A binding site built from helices that mix aliphatic and charged side chains poses a double chemical problem: a partner has to cover the nonpolar surface while compensating the polar groups it removes from water. The flagellar protein FliT from Alphaproteobacteria presents such a site, and the partner here is a nanobody of 113 residues. All structures and binding effects below are computed, not measured.

Target sequence, possibly a single domain of the protein: MSKEFKLKLEELENLSIRISDNISLGNYNDILQLDLLRQNIIKSINPEHAINFKNDLTKIYEKNLNHVNAINENLSNLKKESRHSLECFAAYKKK

Starting nanobody: EVQLVESGGGVVQPGGSLRLSCVASRINVDFLAMAWYRQTPGNQRDWLATIRSSGRLNYADSVKGRFTVSRDNAKNTVYLQMNSLRPEDTALYYCRDLILDYWGQGTLVTVSS

Modelled complex:
Amino acid sequence: MSKEFKLKLEELENLSIRISDNISLGNYNDILQLDLLRQNIIKSINPEHAINFKNDLTKIYEKNLNHVNAINENLSNLKKESRHSLECFAAYKKK
Amino acid sequence: EVQLVESGGGVVQPGGSLRLSCVASRINVDFLAMAWYRQTPGNQRDWLATIRSSGRLNYADSVKGRFTVSRDNAKNTVYLQMNSLRPEDTALYYCRDLILDYWGQGTLVTVSS
């Protein structure tokens, strides 16, 4: 088990926490930066090292899935708000 | 593209202090794991210290107690405070982003009587 792999797992965990915090705040630019960093760490993981840390990788996968679901919910809410605003504007214009 | 720029190197007497700066661009420094390295002529780069995105710090035994890493998110900068400098600390000092694997160009520290 290498120090490099352990560092990568710890950074993934912290990035997942940061992504969750920024979804709650709606800071989409920071989410994009954090996700870029997360993707780069994942790409750099040596599969041979990953076998020894299966449980840790499963936890990271579950956090990523939760982040995807939360992002999709926020996007759905933003689309709903935009549609409502357009509907109100259209109703106003009919008069 | 992420860029790292070191500064603060110079000539100092033994027992003196210097503070090195590593300014990051195009990414928030508190999202990164950052490390300091140094290199003497004819040798490989030696790891000195790491600051993780969480703020957790690690130091090489050779510098523990004399060097301190800190981070200023408002200036997007990581610092290396070097105290009780010795002639063997003379080297080219680099900061490194451990996530995207970017390096700065280095800043020279000379400790001489």

Numbering runs sequentially along each chain and follows no antibody scheme. Each candidate is made from the template, the best design so far, which is initially the starting nanobody.

## Candidate 1

The predicted outcome of Phe31→Leu, Ala33→Ser and Ile99→Val is a large loss of binding. In the template's CDR1 loop, Phe31 lies against target Asp30, Gln33, Leu34 and Leu37, and Ala33 against target Glu11, while Ile99 in CDR3 covers target Leu37 and Ile41. The variant cannot be placed reliably, so its contacts are unknown. Shrinking two hydrophobic side chains plausibly weakens the packing, although the serine may also contribute.

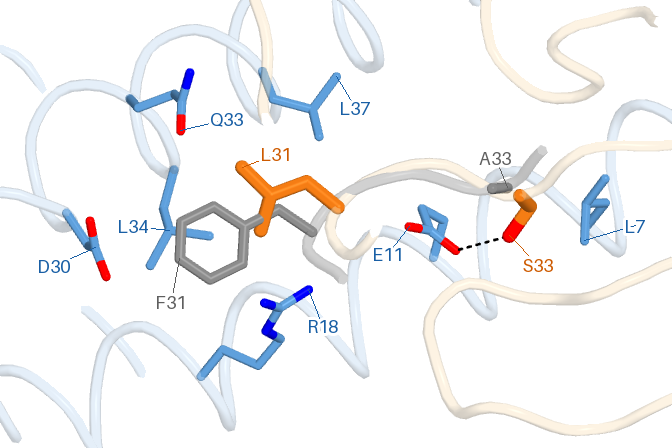
Phe31→Leu and Ala33→Ser near target Glu11, Leu34 and Leu37, with old side chains in gray, new ones in orange and target residues in blue. These views use one predicted model apiece and draw its polar contacts as dashes; the text follows the consensus of the predictions, so the two can differ.

## Candidate 2

Applied to the template, Asn28→Gly and Phe31→Val disfavor modelled binding. Asn28 in CDR1 makes a hydrogen bond to target Asp30 and a backbone hydrogen bond to target Gln33. Glycine removes the amide side chain and may loosen the loop, while valine probably cannot span the patch beneath the phenyl ring. No dependable pose emerges to separate these effects.

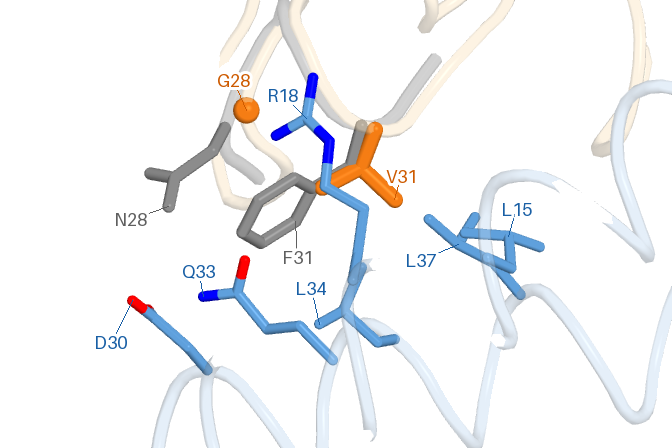
Phe31→Val and Asn28→Gly, overlaid on the template's pose, with target Asp30, Gln33, Leu34 and Leu37.

## Candidate 3

The mutations considered here are Ile27→Ala and Ser54→Arg, and computed binding worsens. Ile27 in CDR1 rests on target Leu37, whereas Ser54 in CDR2 only grazes target Asn14. Either the lost nonpolar bulk or the added long cation could be responsible, and the variant's placement is too uncertain to say which.

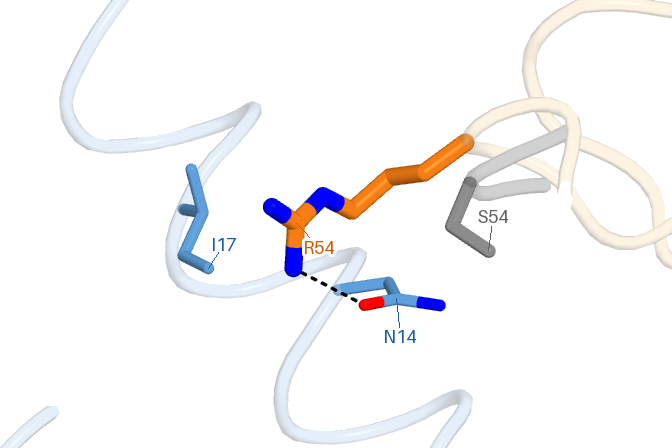
Ser54→Arg beside target Asn14 and Ile17.

## Candidate 4

Ser53→Thr with Ser54→Arg is expected to weaken the complex. Ser53 in CDR2 hydrogen-bonds to target Glu11 and Asn14, with further backbone bonds to target Glu11 and Arg18. Threonine keeps the hydroxyl, but its methyl group may crowd this network. The new geometry is unresolved, however, and the arginine shared with the previous candidate is equally suspect.

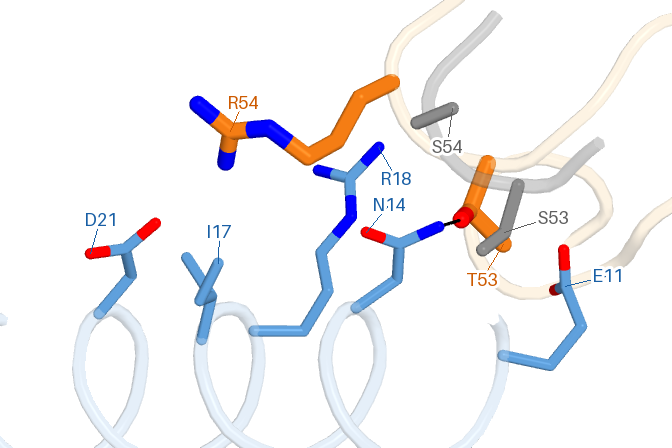
Ser53→Thr and Ser54→Arg with target Glu11, Asn14, Ile17 and Arg18.

## Candidate 5

For Leu98→Ile and Leu100→Tyr, the computed result is a large loss of engagement. Both leucines belong to CDR3, with Leu98 meeting target Leu7 and Leu100 meeting target Leu37 and Asn40. The variant finds no convincing binding mode. Branching closer to the backbone, or a larger and more polar ring, may spoil the fit to this mostly aliphatic surface.

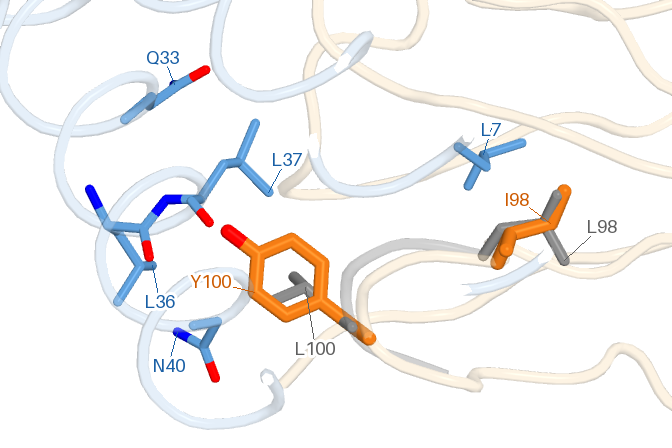
Leu98→Ile and Leu100→Tyr, superposed on the template's pose, with target Leu7, Leu37 and Asn40.

## Candidate 6

Introducing Asn28→Arg and Leu100→Tyr is predicted to disfavor binding. The pair replaces the amide that bonds to target Asp30 and the leucine that sits against target Leu37 and Asn40, and no new contacts can be assigned with confidence. A second loss involving Tyr100 suggests that the ring is unwelcome, though neither candidate isolates it.

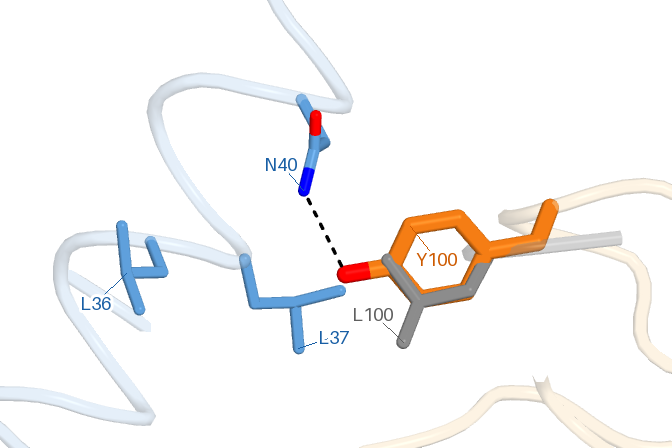
Leu100→Tyr beside target Leu36, Leu37 and Asn40.

## Candidate 7

Here the mutations are Ile27→Val and Arg52→Thr, and predicted binding improves. Arg52 in CDR2 lies along target Leu7 and forms a salt bridge with target Glu10, whereas Thr52 only brushes those residues and target Glu11. Val27 gives up the packing on target Leu37 and just reaches target Gln33. Elsewhere, binder Ile99 gains contact with target Glu11, and binder Asn28 loses its hydrogen bond to target Asp30.

Since contacts are mostly lost, they do not explain the gain. A short, neutral side chain may simply cost less to immobilize and desolvate than arginine. Both mutations enter the template.

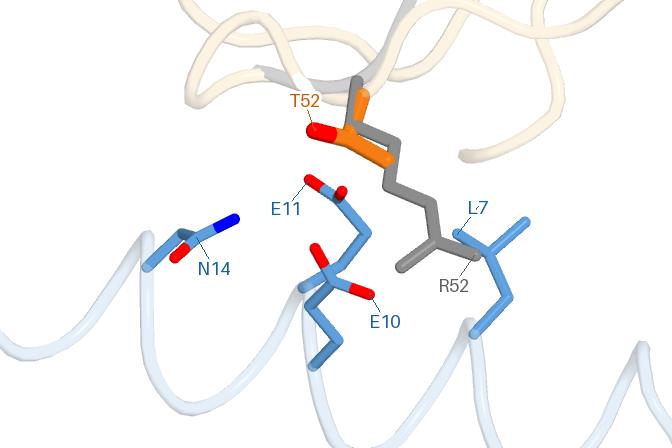
Arg52→Thr with target Leu7, Glu10, Glu11 and Asn14.

## Candidate 8

Asp30→Tyr and Ser53→Tyr in the binder are expected to weaken the complex greatly. Binder Asp30, in CDR1, holds target Arg18 through a salt bridge and a backbone hydrogen bond, and Ser53 bonds to target Glu11 and Asn14. The variant has no trustworthy pose. Its tyrosines remove a complementary charge and are probably too bulky for these close polar contacts.

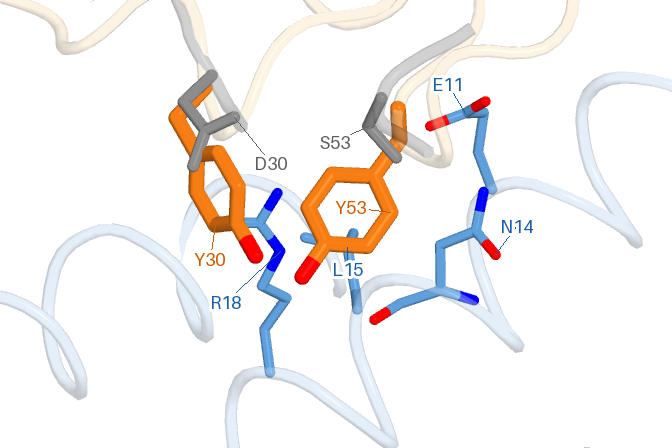
Binder Asp30→Tyr and Ser53→Tyr, overlaid on the template's pose, with target Glu11, Asn14 and Arg18.

## Candidate 9

The modelled outcome of Val27→Tyr, Ile99→Val and Leu100→Phe is a severe loss of binding. In the template, Val27 is peripheral, but Ile99 contacts target Glu11, Leu37 and Ile41, and Leu100 contacts target Leu37 and Asn40. The variant's own contacts cannot be established. Valine at position 99 and an aromatic ring at position 100 each accompany earlier losses, which suggests that CDR3 is sensitive to shape as well as hydrophobicity.

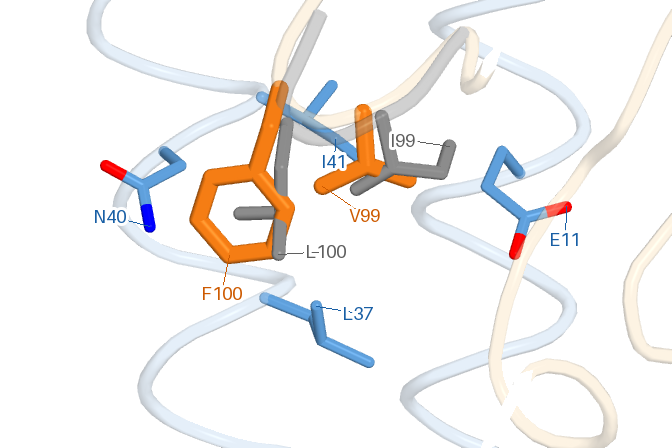
Ile99→Val and Leu100→Phe with target Glu11, Leu37, Asn40 and Ile41.

## Candidate 10

Applied to the template, Phe31→Trp and Leu98→Pro favor predicted binding. Trp31 touches the same target residues as the template's phenylalanine, namely Arg18, Asp30, Gln33, Leu34 and Leu37, and Pro98 retains the contact with target Leu7. The differences appear around them. Binder Ala33 gains a backbone hydrogen bond to target Glu11, and Ile99 gains target Leu7 and Lys8. Both Ile99 and Leu100 leave target Leu37, and binder Asn28 loses its backbone bond to target Gln33.

The larger indole may cover its patch more fully, while proline may restrain CDR3 in a suitable conformation, but their contributions cannot be separated. Both are carried forward.

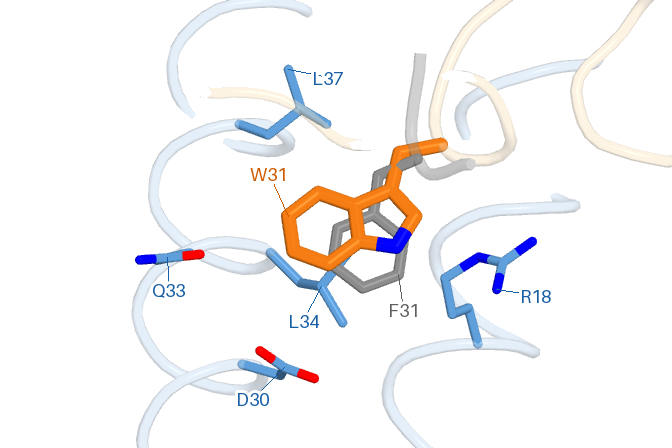
Phe31→Trp with target Arg18, Asp30, Gln33, Leu34 and Leu37.

## Candidate 11

With Thr52→Val and Ile99→Leu, computed binding worsens. Position 52 remains in marginal contact with target Leu7, Glu10 and Glu11, and Leu99 meets target Leu7, Lys8, Glu11 and Ile41 just as isoleucine does. However, the backbone hydrogen bond between binder Ala33 and target Glu11 disappears. Small changes in shape or polarity may thus disturb a neighboring bond while preserving their own contacts.

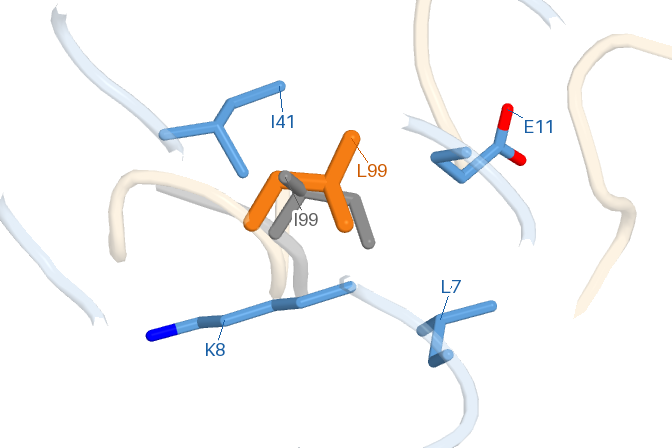
Ile99→Leu with target Leu7, Lys8, Glu11 and Ile41.

## Candidate 12

The binder mutations Asp30→Ser and Ser53→Thr are expected to leave the complex much weaker. Serine cannot replace the charge that pairs with target Arg18, and threonine again adds a branch where Ser53 bonds to target Glu11 and Asn14. Disturbing adjacent polar contacts together is a plausible cause, though no reliable structure is available to confirm it.

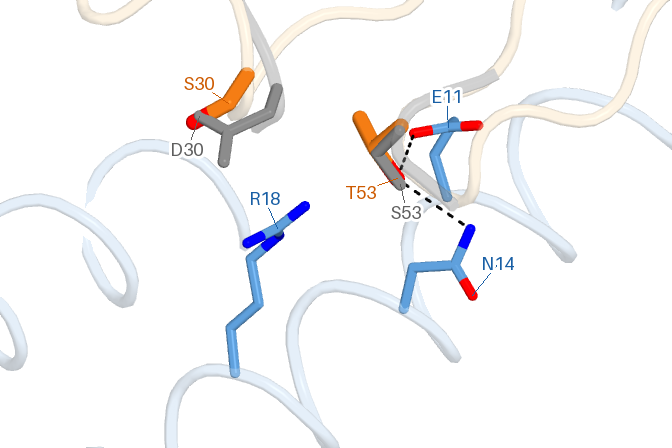
Binder Asp30→Ser and Ser53→Thr with target Glu11, Asn14 and Arg18.

## Candidate 13

The predicted result of Trp31→Pro and Ile99→Glu is a steep loss of engagement. Proline removes the broad ring that covers target Leu34, Leu37 and their neighbors. Glutamate introduces a negative charge where Ile99 lies between target Leu7 and Ile41, close to the like charge of target Glu11. Either could plausibly undo the interface, and the variant settles into no credible arrangement.

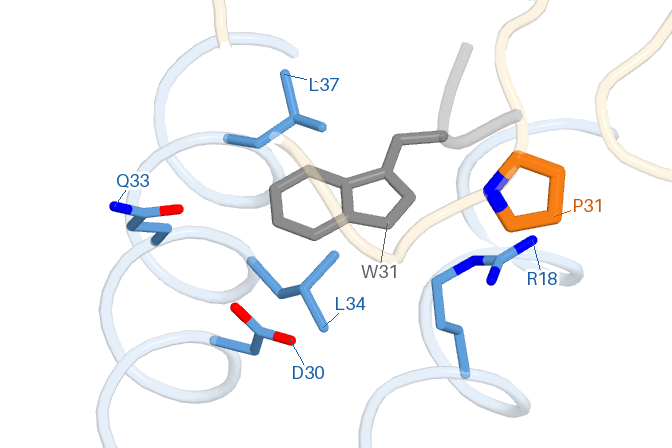
Trp31→Pro, superposed on the template's pose, with target Arg18, Gln33, Leu34 and Leu37.

## Candidate 14

In the template, Asp30→Ser, Trp31→Phe and Ser54→Thr together disfavor modelled binding. Ser30 keeps the backbone bond to target Arg18 but forfeits the salt bridge, and Phe31 meets the same residues as tryptophan with a smaller ring. Binder Ala33 also loses its backbone bond to target Glu11. Thr54 now packs against target Asn14, which serine only skims, and binder Val27 reaches target Leu37, but these additions apparently do not compensate.

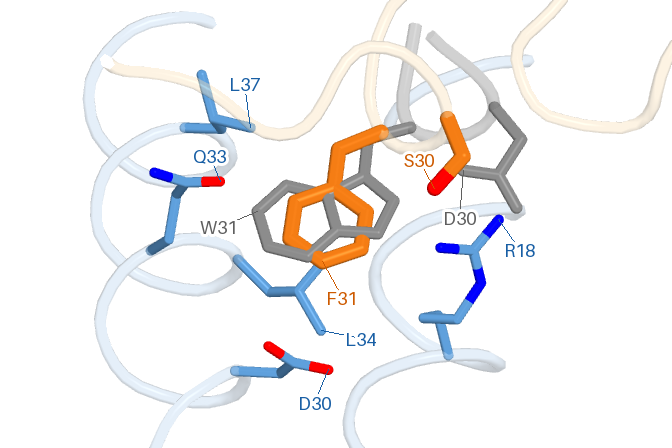
Binder Trp31→Phe and Asp30→Ser with target Arg18, Gln33, Leu34 and Leu37.

## Candidate 15

The mutations examined here are Ser53→Gly and Arg96→Tyr, and predicted binding declines. Gly53 retains the backbone bond to target Glu11 but has no hydroxyl to offer target Glu11 and Asn14. Arg96 in CDR3 forms a salt bridge with target Glu4, whereas Tyr96 makes no persistent contact. In addition, framework Arg71 approaches the like charge of target Arg18, and binder Leu100 exchanges target Asn40 and Ile41 for Leu37. The lost polar interactions are a likely cause.

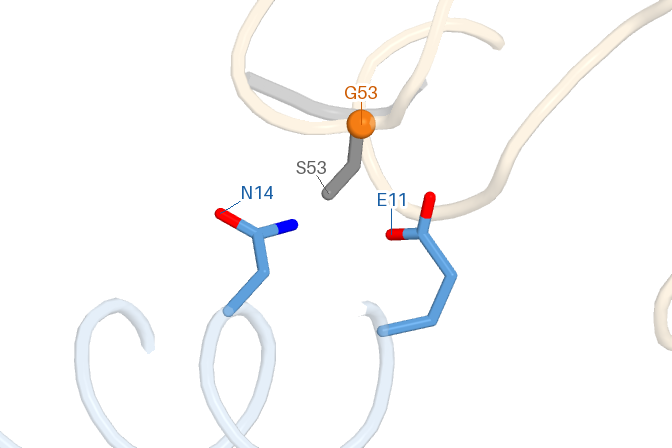
Ser53→Gly with target Glu11 and Asn14.

## Candidate 16

Val27→Ile, Leu32→Ile and Asn58→Asp are expected to strengthen the complex. Neither position 27 in CDR1 nor position 58 in CDR2 contacts the target consistently, before or after mutation. Leu32 in CDR1 rests on target Leu37, while Ile32 makes only glancing contact with target Glu11, Leu37 and Ile41. These contacts do not account for the improvement, which may arise indirectly through loop conformation or electrostatics. All three mutations are retained.

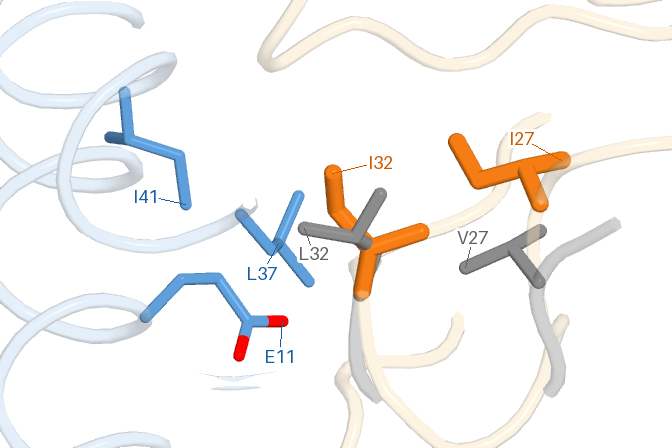
Leu32→Ile and Val27→Ile with target Glu11, Leu37 and Ile41.

## The resulting design

Candidate 16 is the best design overall, with predicted binding far better than that of the starting nanobody, although its interface is modelled with only moderate confidence. It carries Phe31→Trp, Leu32→Ile, Arg52→Thr, Asn58→Asp and Leu98→Pro, position 27 having returned to isoleucine.

Final sequence: EVQLVESGGGVVQPGGSLRLSCVASRINVDWIAMAWYRQTPGNQRDWLATITSSGRLDYADSVKGRFTVSRDNAKNTVYLQMNSLRPEDTALYYCRDPILDYWGQGTLVTVSS

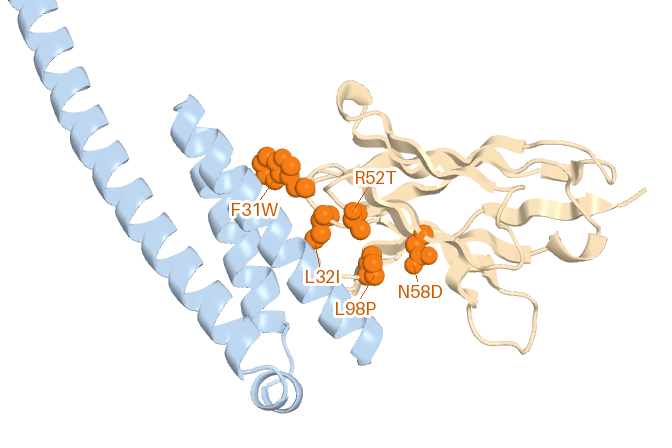
The whole final complex, with the target in pale blue, the binder in pale orange and side chains that differ from the start as orange spheres.

The predictions favor a binder with two nonpolar anchors. One is a large aromatic residue at position 31, tryptophan in the best design, covering target Leu34, Leu37 and their polar neighbors. The other is an aliphatic CDR3, with Pro98 on target Leu7, Ile99 among target Leu7, Lys8, Glu11 and Ile41, and Leu100 against target Asn40 and Ile41.

Around these anchors, the predictions favor small residues at the hydrogen-bonding positions: Ala33 with its backbone bond to target Glu11, and Ser53 with its hydroxyl bonded to target Glu11 and Asn14. Binder Arg56 and Arg96 pair with target Glu10 and Glu4, respectively. Aspartate appears preferred at binder position 30, facing target Arg18, although only their backbone bond persists in the final model. Position 52 does not need a long cation.

Predicted losses accompany smaller residues at position 31, replacement of Asp30, Ser53 or Ile99, arginine at position 54 and aromatic rings at position 100. Because every mutation is tested alongside others, these are binder substitutions to avoid provisionally, with their individual effects still unresolved.